Nanobody edits against a putative Se/S carrier protein-like domain

The target was a putative Se/S carrier protein-like domain-containing protein from Oscillospiraceae.

Target sequence: MGKSYLIIAKNTGQMMLVDKIMRDNGIKTEIVPAPPRPGMACTKAVKISDSGLSLGKQLLSEKKVEVNSIVADEALVLGAFINSKLN

Starting nanobody, numbered sequentially along its chain: QVQLQESGGGLVQAGGSLRLSCAASAALSSFLVMGWYRQAPGKERAAAAAATSGGLTYAADSVKGRFTISRDNAKNTVYLQMNSLKPEDTAVYYCAAVSSSDLSRMYWGQGTQVTVSS

Backbone model:
């Protein structure tokens, strides 16, 4: 399992914009179910790898895209926790 | 430096209950995953229960329905409520956590003994 991050957008339109920004700049993305959250306006999130996180954050800042949050993929990390694959 | 301190272990009769506590030296929001491993005599240490900051949970099949994990952010403490205890639950229970800032690192407590007599 590799480390991944989920970009939680404010709505579906922003999610699609985030996805496009990442892809246009060479960052691979995957659209995945977002973790359940109160007041959730978008049920999907943009998943990127750890290797794309630094550039991804920079791109969003430069384009003034303020997402709800960027969080680690909890299911992957929980799986690694359960199996003791963390250092 | 993150520190985890377990408490609440002890001797209990089968069918009884215990609540384990794990106090963290940092805010619980700084941890993506927190939970408990346990190591019974002669066995490998294995995950018993865990929860993510977003509410995703895990419980080993052997404890489902009997163990409940919860968080109290005001006290920086994670709890494991253990009900309907069985002798096979006898183990050293270790609090463990993964920081949101370094997902490759797991922090461990020193462990607390739980002994369930029949």
């Amino acid at each position: 399992m590799g480390k991944s991050y989920l970009i939680i957008a404010k709505n579906t339109g922003q999610m699609m914009l985030v996805d496009k920004i990442m892809r246009d700049n060479g960052i691979k993305t995957e659209i995945v179910p977002a973790p359940p959250r109160p007041g959730m306006a978008c049920t999907k999130a943009v998943k990127i790898s750890d290797s794309g996180l630094s550039l991804g954050k920079q791109l969003l800042s430069e384009k003034k895209v303020e997402v709800n949050s960027i969080v680690a993929d909890e299911a992957l990390v929980l799986g690694a926790f359960i199996n003791s694959k963390l250092n | 430096q993150v520190q985890l301190q377990e408490s609440g272990g002890g001797l209990v009769q089968a069918g009884g209950s215990l609540r384990l506590s794990c106090a963290a030296s940092a805010a619980l929001s700084s941890f993506l995953v927190m939970g408990w491993y346990r190591q019974a005599p002669g066995k490998e240490r294995a995950a018993a229960a865990a929860a993510t900051s977003g509410g995703l949970t895990y419980a080993a099949d052997s404890v489902k329905g009997r163990f409940t994990i919860s968080r109290d952010n005001a006290k920086n403490t994670v709890y494991l409520q253990m009900n309907s205890l069985k002798p096979e639950d006898t183990a050293v229970y270790y609090c463990a956590a993964v920081s949101s800032s370094d997902l490759s690192r797991m922090y461990w407590g020193q462990g607390t003994q739980v002994t369930v007599s029949s």

All structures and binding outcomes described here came from computation, and none was measured experimentally.

(1) The first variant was Thr52Val/Thr57Ala/Leu103Asp. In the binder's CDR2, Thr52 hydrogen-bonded to target Glu74 and contacted Leu78, which Thr57 only grazed; in CDR3, Leu103 lay against target Lys3 and Tyr5. The variant ranked lower than the starting design and could not be placed reliably on the target. Valine lacks threonine's hydroxyl, so a lost bond to Glu74 may have contributed.

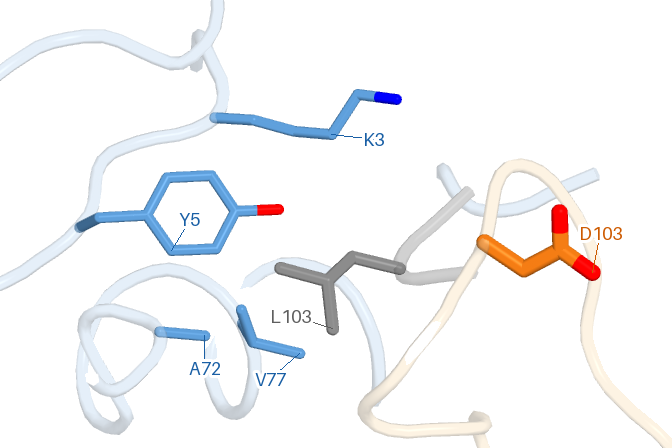
Leu103Asp overlaid on the earlier pose near target Lys3 and Tyr5, with the old side chain gray, the new one orange and target residues blue. In every panel, a dashed line is a polar contact in that particular model; the text counts only contacts that most of the models share.

(2) Thr52Arg/Leu103Ile again replaced the binder's partners for target Glu74 and for Lys3 and Tyr5. Predicted affinity decreased, and the pose was uncertain. Although arginine could complement glutamate in charge, it may have been too long for a site so close to the target helix.

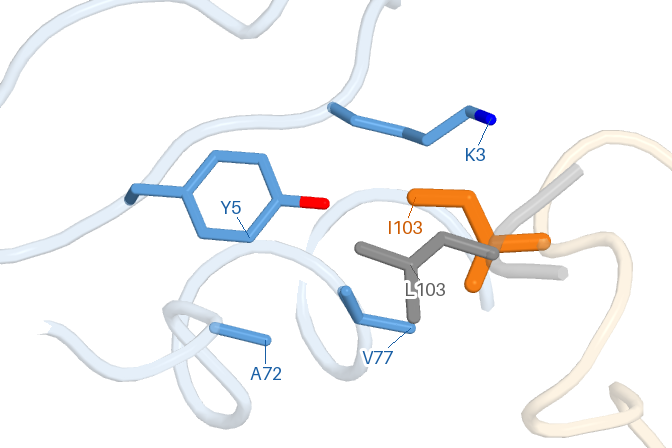
Leu103Ile near target Lys3 and Tyr5.

(3) Thr52Val/Leu56Met/Tyr58Leu altered three CDR2 residues. Besides Thr52 at target Glu74, Leu56 touched target Glu74 and Ala75, and Tyr58 covered Leu78 and Ile82. This variant was predicted to bind worse, with no dependable binding mode. Losing both a hydrogen-bond donor and a broad aromatic ring plausibly loosened the loop's hold on the helix.

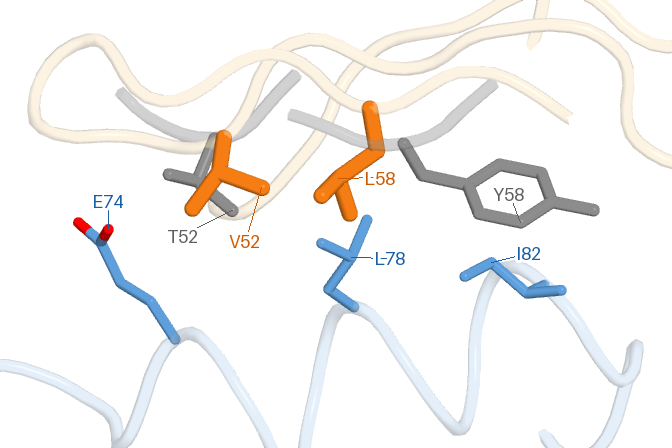
Tyr58Leu and Thr52Val overlaid on the earlier pose beside target Glu74, Leu78 and Ile82.

(4) In Ala50Val/Tyr58Asn/Met106Glu, the original CDR2 residues met target Phe81 (Ala50) and Leu78 and Ile82 (Tyr58). Met106 in CDR3 contacted target Phe81 and Leu86 and shared a backbone hydrogen bond with Asn87. The variant ranked lower, and no convincing complex emerged. Polar and charged side chains were probably poor partners for this hydrophobic surface.

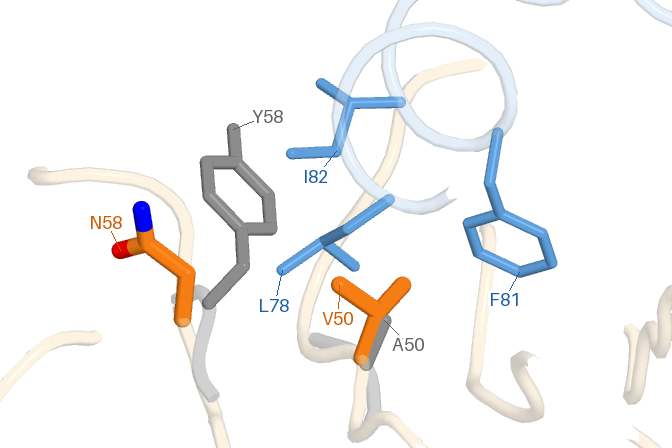
Ala50Val and Tyr58Asn overlaid on the earlier pose near target Leu78, Phe81 and Ile82.

(5) Val33Tyr/Ser53Thr/Leu56Ile changed CDR1's Val33, which sat against target Val77, Leu78 and Phe81, and two CDR2 neighbours of target Glu74, hydrogen-bonded Ser53 and Leu56. Predicted affinity decreased, and the orientation was unresolved. A tyrosine ring may not have fitted where valine already met three target side chains.

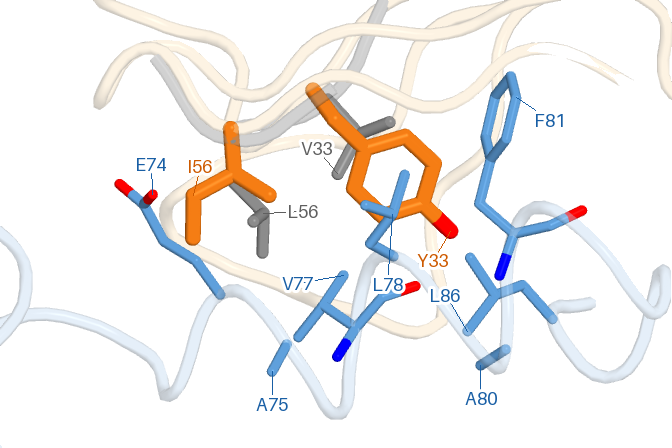
Val33Tyr and Leu56Ile overlaid on the earlier pose near target Glu74, Val77, Leu78 and Phe81.

(6) Leu32Tyr/Thr52Arg/Leu56Val replaced three residues around target Glu74, including CDR1's Leu32, which also touched target Ala72 and Val77. It was predicted to bind worse than the starting design, still the current lead. No reliable pose was available to explain this, though two larger side chains could have crowded the helix.

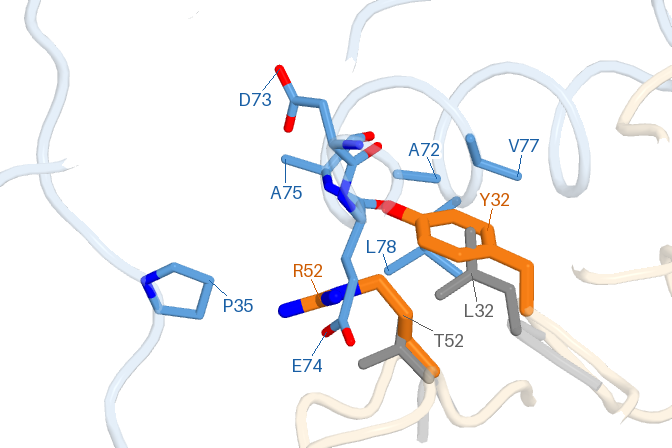
Thr52Arg and Leu32Tyr overlaid on the earlier pose near target Ala72, Glu74, Val77 and Leu78.

(7) Leu56Ile/Asp102Asn/Leu103Tyr changed Leu56, beside target Glu74 and Ala75; CDR3's Asp102, which had no stable contact; and Leu103, on target Lys3 and Tyr5. The variant ranked far higher and became the current lead. Tyr103 nestled among target Leu6, Val32, Pro35, Asp73 and Val77, hydrogen-bonded to Lys47 and Asp73, and paired its backbone with that of Pro33. Binder Asn102 and Ser104 also reached that proline, while Ile56 retained Glu74 and framework Tyr37 lost its bond to the target Ile82 backbone. A ring with a polar tip appeared well suited to a hydrophobic site bordered by charges, although no edit was tested alone.

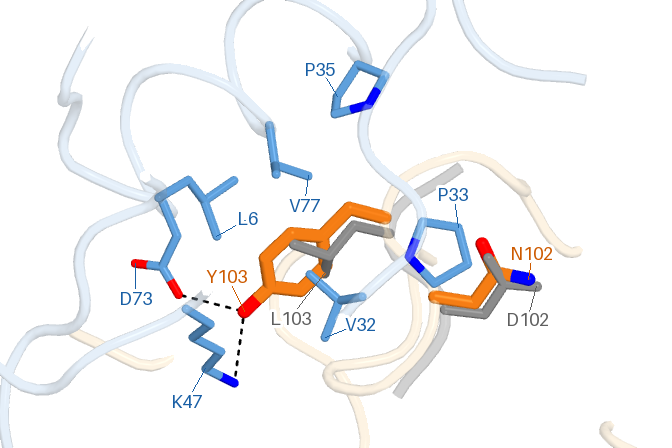
Leu103Tyr and Asp102Asn, with the old binder overlaid on the new pose, near target Leu6, Val32, Pro33, Lys47 and Asp73.

(8) Thr52Ser/Tyr103Leu shortened the binder residue at target Glu74 and Leu78 and replaced the tyrosine bonded to target Lys47 and Asp73. Predicted affinity decreased sharply. Ser52 kept the Glu74 bond, but Leu103 touched only target Leu6 and Val77, and its CDR3 neighbours left Pro33. The loss of the ring and its hydrogen bonds was the likelier cause.

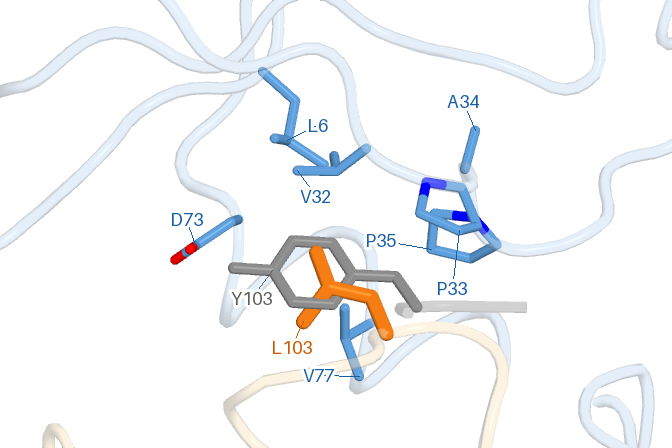
Tyr103Leu among target Leu6, Val32, Pro33, Asp73 and Val77.

(9) Thr52Ser/Ser53Lys paired the same shortening with an edit at Ser53, which now only brushed target Glu74. Predicted affinity was essentially unchanged, and the current lead was kept. Ser52 preserved the Glu74 bond, binder Ile56 took over contact with target Leu78, and Lys53 reached target Met1. Threonine's methyl group therefore seemed dispensable.

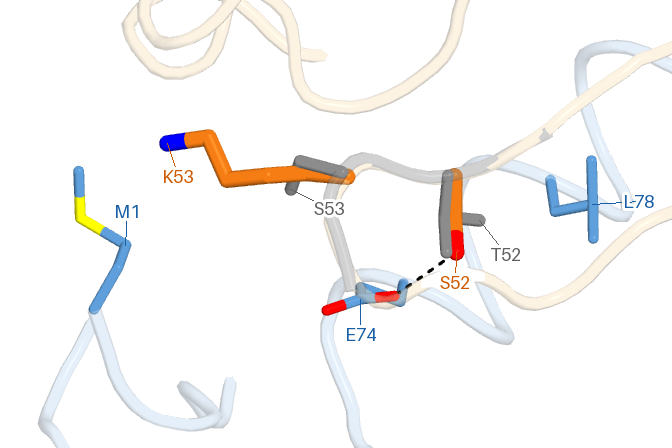
Thr52Ser and Ser53Lys near target Met1, Glu74 and Leu78.

(10) Leu32Ile/Ser53Leu/Ser101Ile edited Leu32, now against target Asp73, Glu74 and Val77, and two marginal serines, Ser53 near target Glu74 and CDR3's Ser101 near target Glu30, Val32 and Pro33. The variant ranked far lower. Ile32 kept the same partners, Leu53 remained peripheral, and Ile101 made no lasting contact. However, binder Asn102 left target Pro33, and Tyr103 lost both its Val32 contact and its backbone bond to Pro33, suggesting that CDR3 had been unsettled.

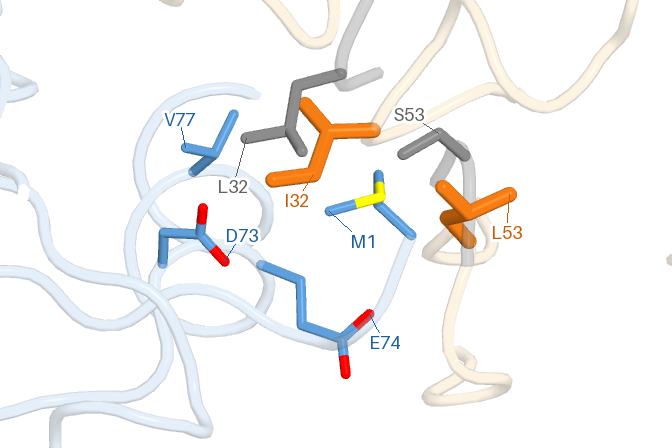
Leu32Ile and Ser53Leu near target Asp73, Glu74 and Val77.

(11) Ser101Gln/Tyr103Ala replaced the lightly engaged Ser101 and the tyrosine lodged among target Leu6, Val32 and Val77. It was predicted to bind much worse, with no trustworthy pose. Alanine could presumably neither fill that site nor bond to target Lys47 and Asp73.

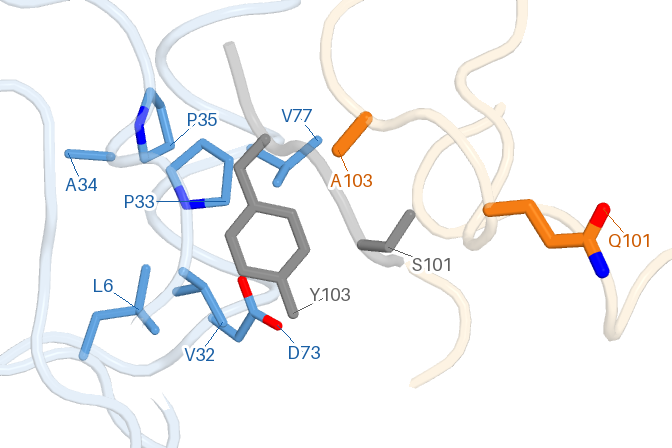
Tyr103Ala and Ser101Gln near target Leu6, Val32, Pro33, Asp73 and Val77.

(12) Val98Phe/Ser101Leu/Tyr103Asn changed the same two positions along with CDR3's Val98, which contacted target Val77 and Leu86. A large decrease in predicted affinity followed, and the placement was uncertain. Asparagine offered hydrogen-bonding groups but probably lacked tyrosine's reach and hydrophobic surface; phenylalanine may also have been too bulky.

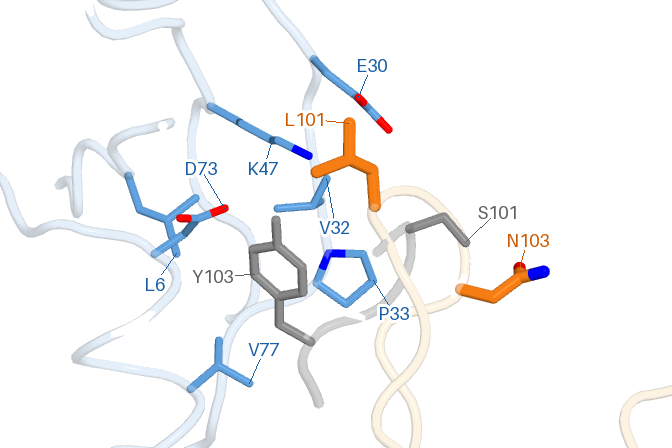
Tyr103Asn and Ser101Leu overlaid on the earlier pose near target Leu6, Val32, Lys47 and Asp73.

(13) Tyr58Pro/Ser104Glu replaced the CDR2 ring over target Leu78 and Ile82 and the CDR3 serine that touched target Pro33 and shared a backbone bond with Asn87. The variant ranked far lower and lacked a credible pose. Proline may have distorted the binder's strand, and glutamate may have been too large for the space beside Pro33.

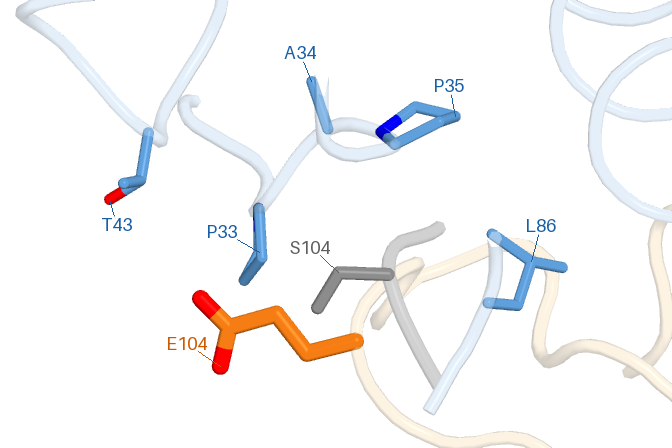
Ser104Glu overlaid on the earlier pose near target Pro33, Ala34, Pro35 and Leu86.

(14) Thr52Ser/Ser100Arg combined the shortening at target Glu74 with an edit to CDR3's Ser100, which scarcely touched target Lys47. It was predicted to bind better and became the current lead. Arg100 lay against target Met1 and hydrogen-bonded through its backbone to Lys47. Binder Ser52 held Glu74, Ile56 reached Leu78, and Ser104 added a bond to Asn87, although Val98 left Leu86. Since Thr52Ser had brought no gain in variant 9, arginine was the likelier contributor, but it was not isolated.

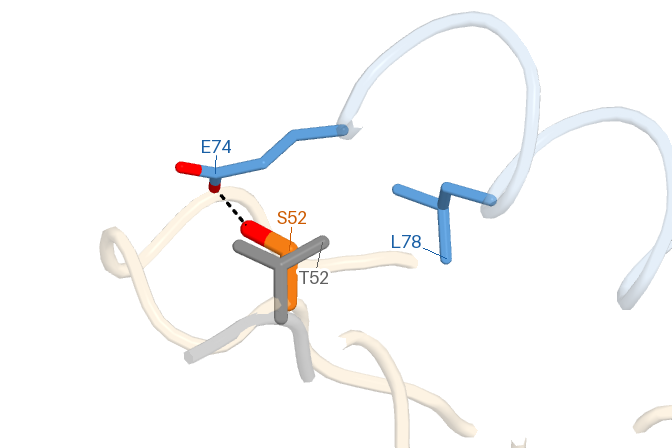
Thr52Ser beside target Glu74 and Leu78.

(15) Ser104Met/Met106Asn altered both CDR3 residues whose backbones bonded to target Asn87; Ser104 also touched target Pro33, and Met106 covered Phe81 and Leu86. Predicted affinity decreased. Met104 made only glancing contacts, while Asn106 kept Leu86 and bonded to the Asn87 backbone but left Phe81. Binder Tyr37 exchanged its hydrogen bonds to target Ser84 for packing, and Arg100 lost its Lys47 bond. The pair seemed to disturb the fit along the target's C-terminal tail.

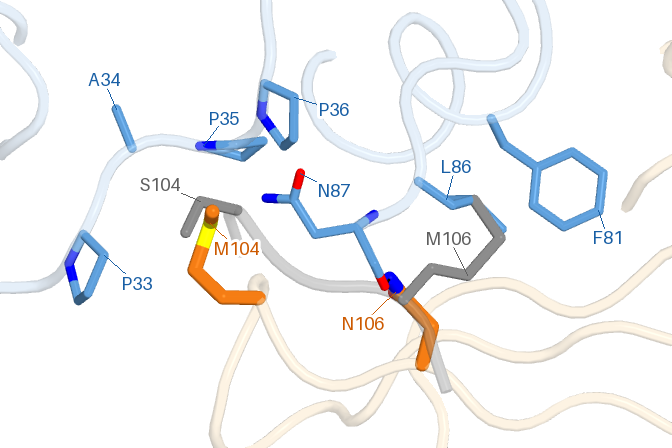
Ser104Met and Met106Asn near target Pro33, Phe81, Leu86 and Asn87.

(16) Ser52Thr/Gly54Ile/Asn102Phe changed two CDR2 residues bonded to target Glu74, Gly54 through its backbone, and the asparagine on target Pro33. The variant was predicted to bind far worse, and its pose was doubtful. Threonine had been accommodated earlier, so suspicion fell on the bulkier edits, particularly isoleucine in a turn that may require glycine's flexibility.

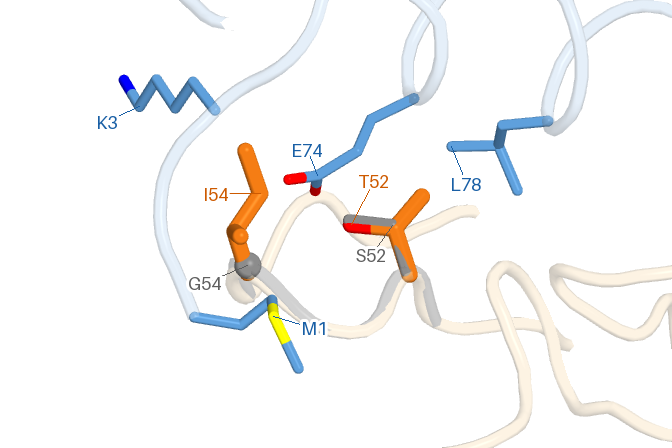
Ser52Thr and Gly54Ile overlaid on the earlier pose near target Glu74 and Leu78.

(17) Leu32Lys/Gly35Asp/Ser52Tyr replaced Leu32 on target Asp73, Glu74 and Val77, CDR1's Gly35 at the edge of target Phe81, and Ser52 at Glu74. It ranked far lower, without a well-defined complex. Any attraction between lysine and the target's acids may have been outweighed by a charge beside Phe81 and crowding at binder position 52.

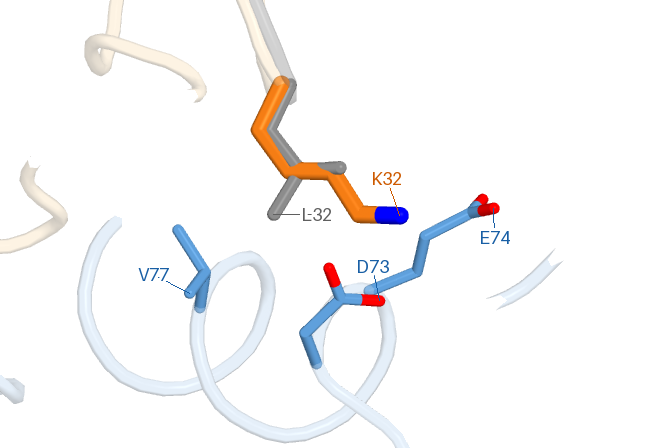
Leu32Lys overlaid on the earlier pose beside target Asp73, Glu74 and Val77.

(18) Leu32His/Val33Phe/Asn102Tyr put rings in place of two CDR1 residues that together spanned the target helix from Asp73 to Phe81, and of the asparagine on target Pro33. Predicted affinity decreased greatly, and no pose could be trusted. As in variant 5, an aromatic residue at binder position 33 may have been too large, though the edits could not be separated.

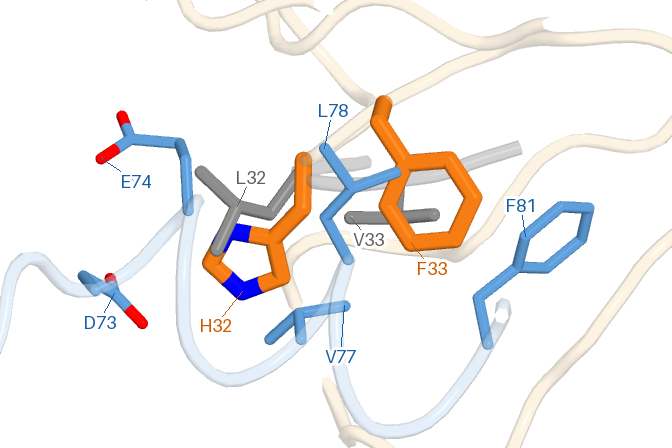
Val33Phe and Leu32His near target Glu74, Val77, Leu78 and Phe81.

(19) Ile56Leu/Tyr103Leu restored two starting residues in place of the isoleucine on target Leu78 and the tyrosine bonded to target Lys47 and Asp73. The variant ranked far lower. Leu56 returned to target Glu74 and Ala75. Leu103 kept target Leu6, Val32, Val77 and the Pro33 backbone bond but lost Pro35, Lys47 and Asp73, while binder Arg100 and Ser104 each lost a hydrogen bond. Hydrophobic contact without tyrosine's reach and hydroxyl thus appeared insufficient.

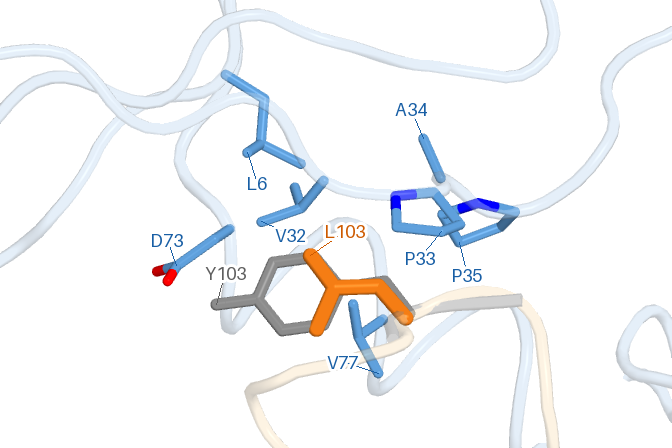
Tyr103Leu near target Leu6, Val32, Pro35, Asp73 and Val77.

The best design overall was variant 14, which carried Thr52Ser/Leu56Ile/Ser100Arg/Asp102Asn/Leu103Tyr. It had a confidently modelled interface and was predicted to bind far better than the starting design.

Final sequence: QVQLQESGGGLVQAGGSLRLSCAASAALSSFLVMGWYRQAPGKERAAAAAASSGGITYAADSVKGRFTISRDNAKNTVYLQMNSLKPEDTAVYYCAAVSRSNYSRMYWGQGTQVTVSS

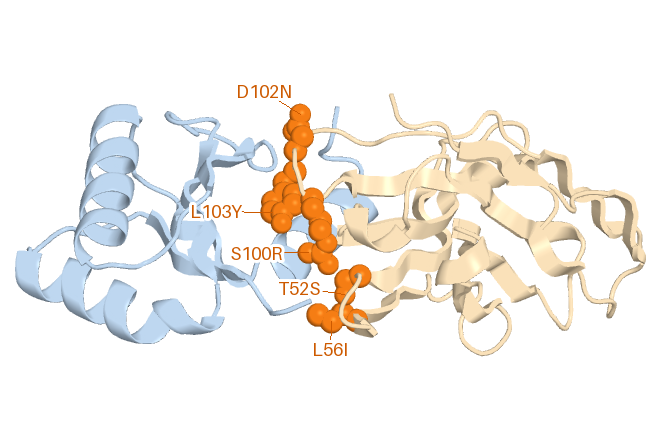
The final complex, with the target pale blue, the binder pale orange and side chains that differ from the start shown as orange spheres.

Above all, the predictions favored tyrosine at binder position 103, with its ring among target Leu6, Val32, Pro35 and Val77 and its hydroxyl bonded to Lys47 and Asp73. Every variant that replaced it ranked far lower, although each carried other edits. Around it, they favored Arg100, Asn102 and a small Ser104, with backbone bonds from CDR3 to target Pro33, Lys47 and Asn87.

The target's hydrophobic helical face, formed by Val77, Leu78, Phe81 and Ile82, was best matched by compact binder residues at positions 33, 50 and 98, flanked by Leu32, Ile56, Tyr58, Met106 and framework Tyr37. For target Glu74, the predictions favored serine or threonine at binder position 52 and glycine at 54. They disfavored variants that added bulk at binder positions 33, 52, 54 or 104, removed the Tyr58 ring, or placed polar or charged side chains against target Phe81.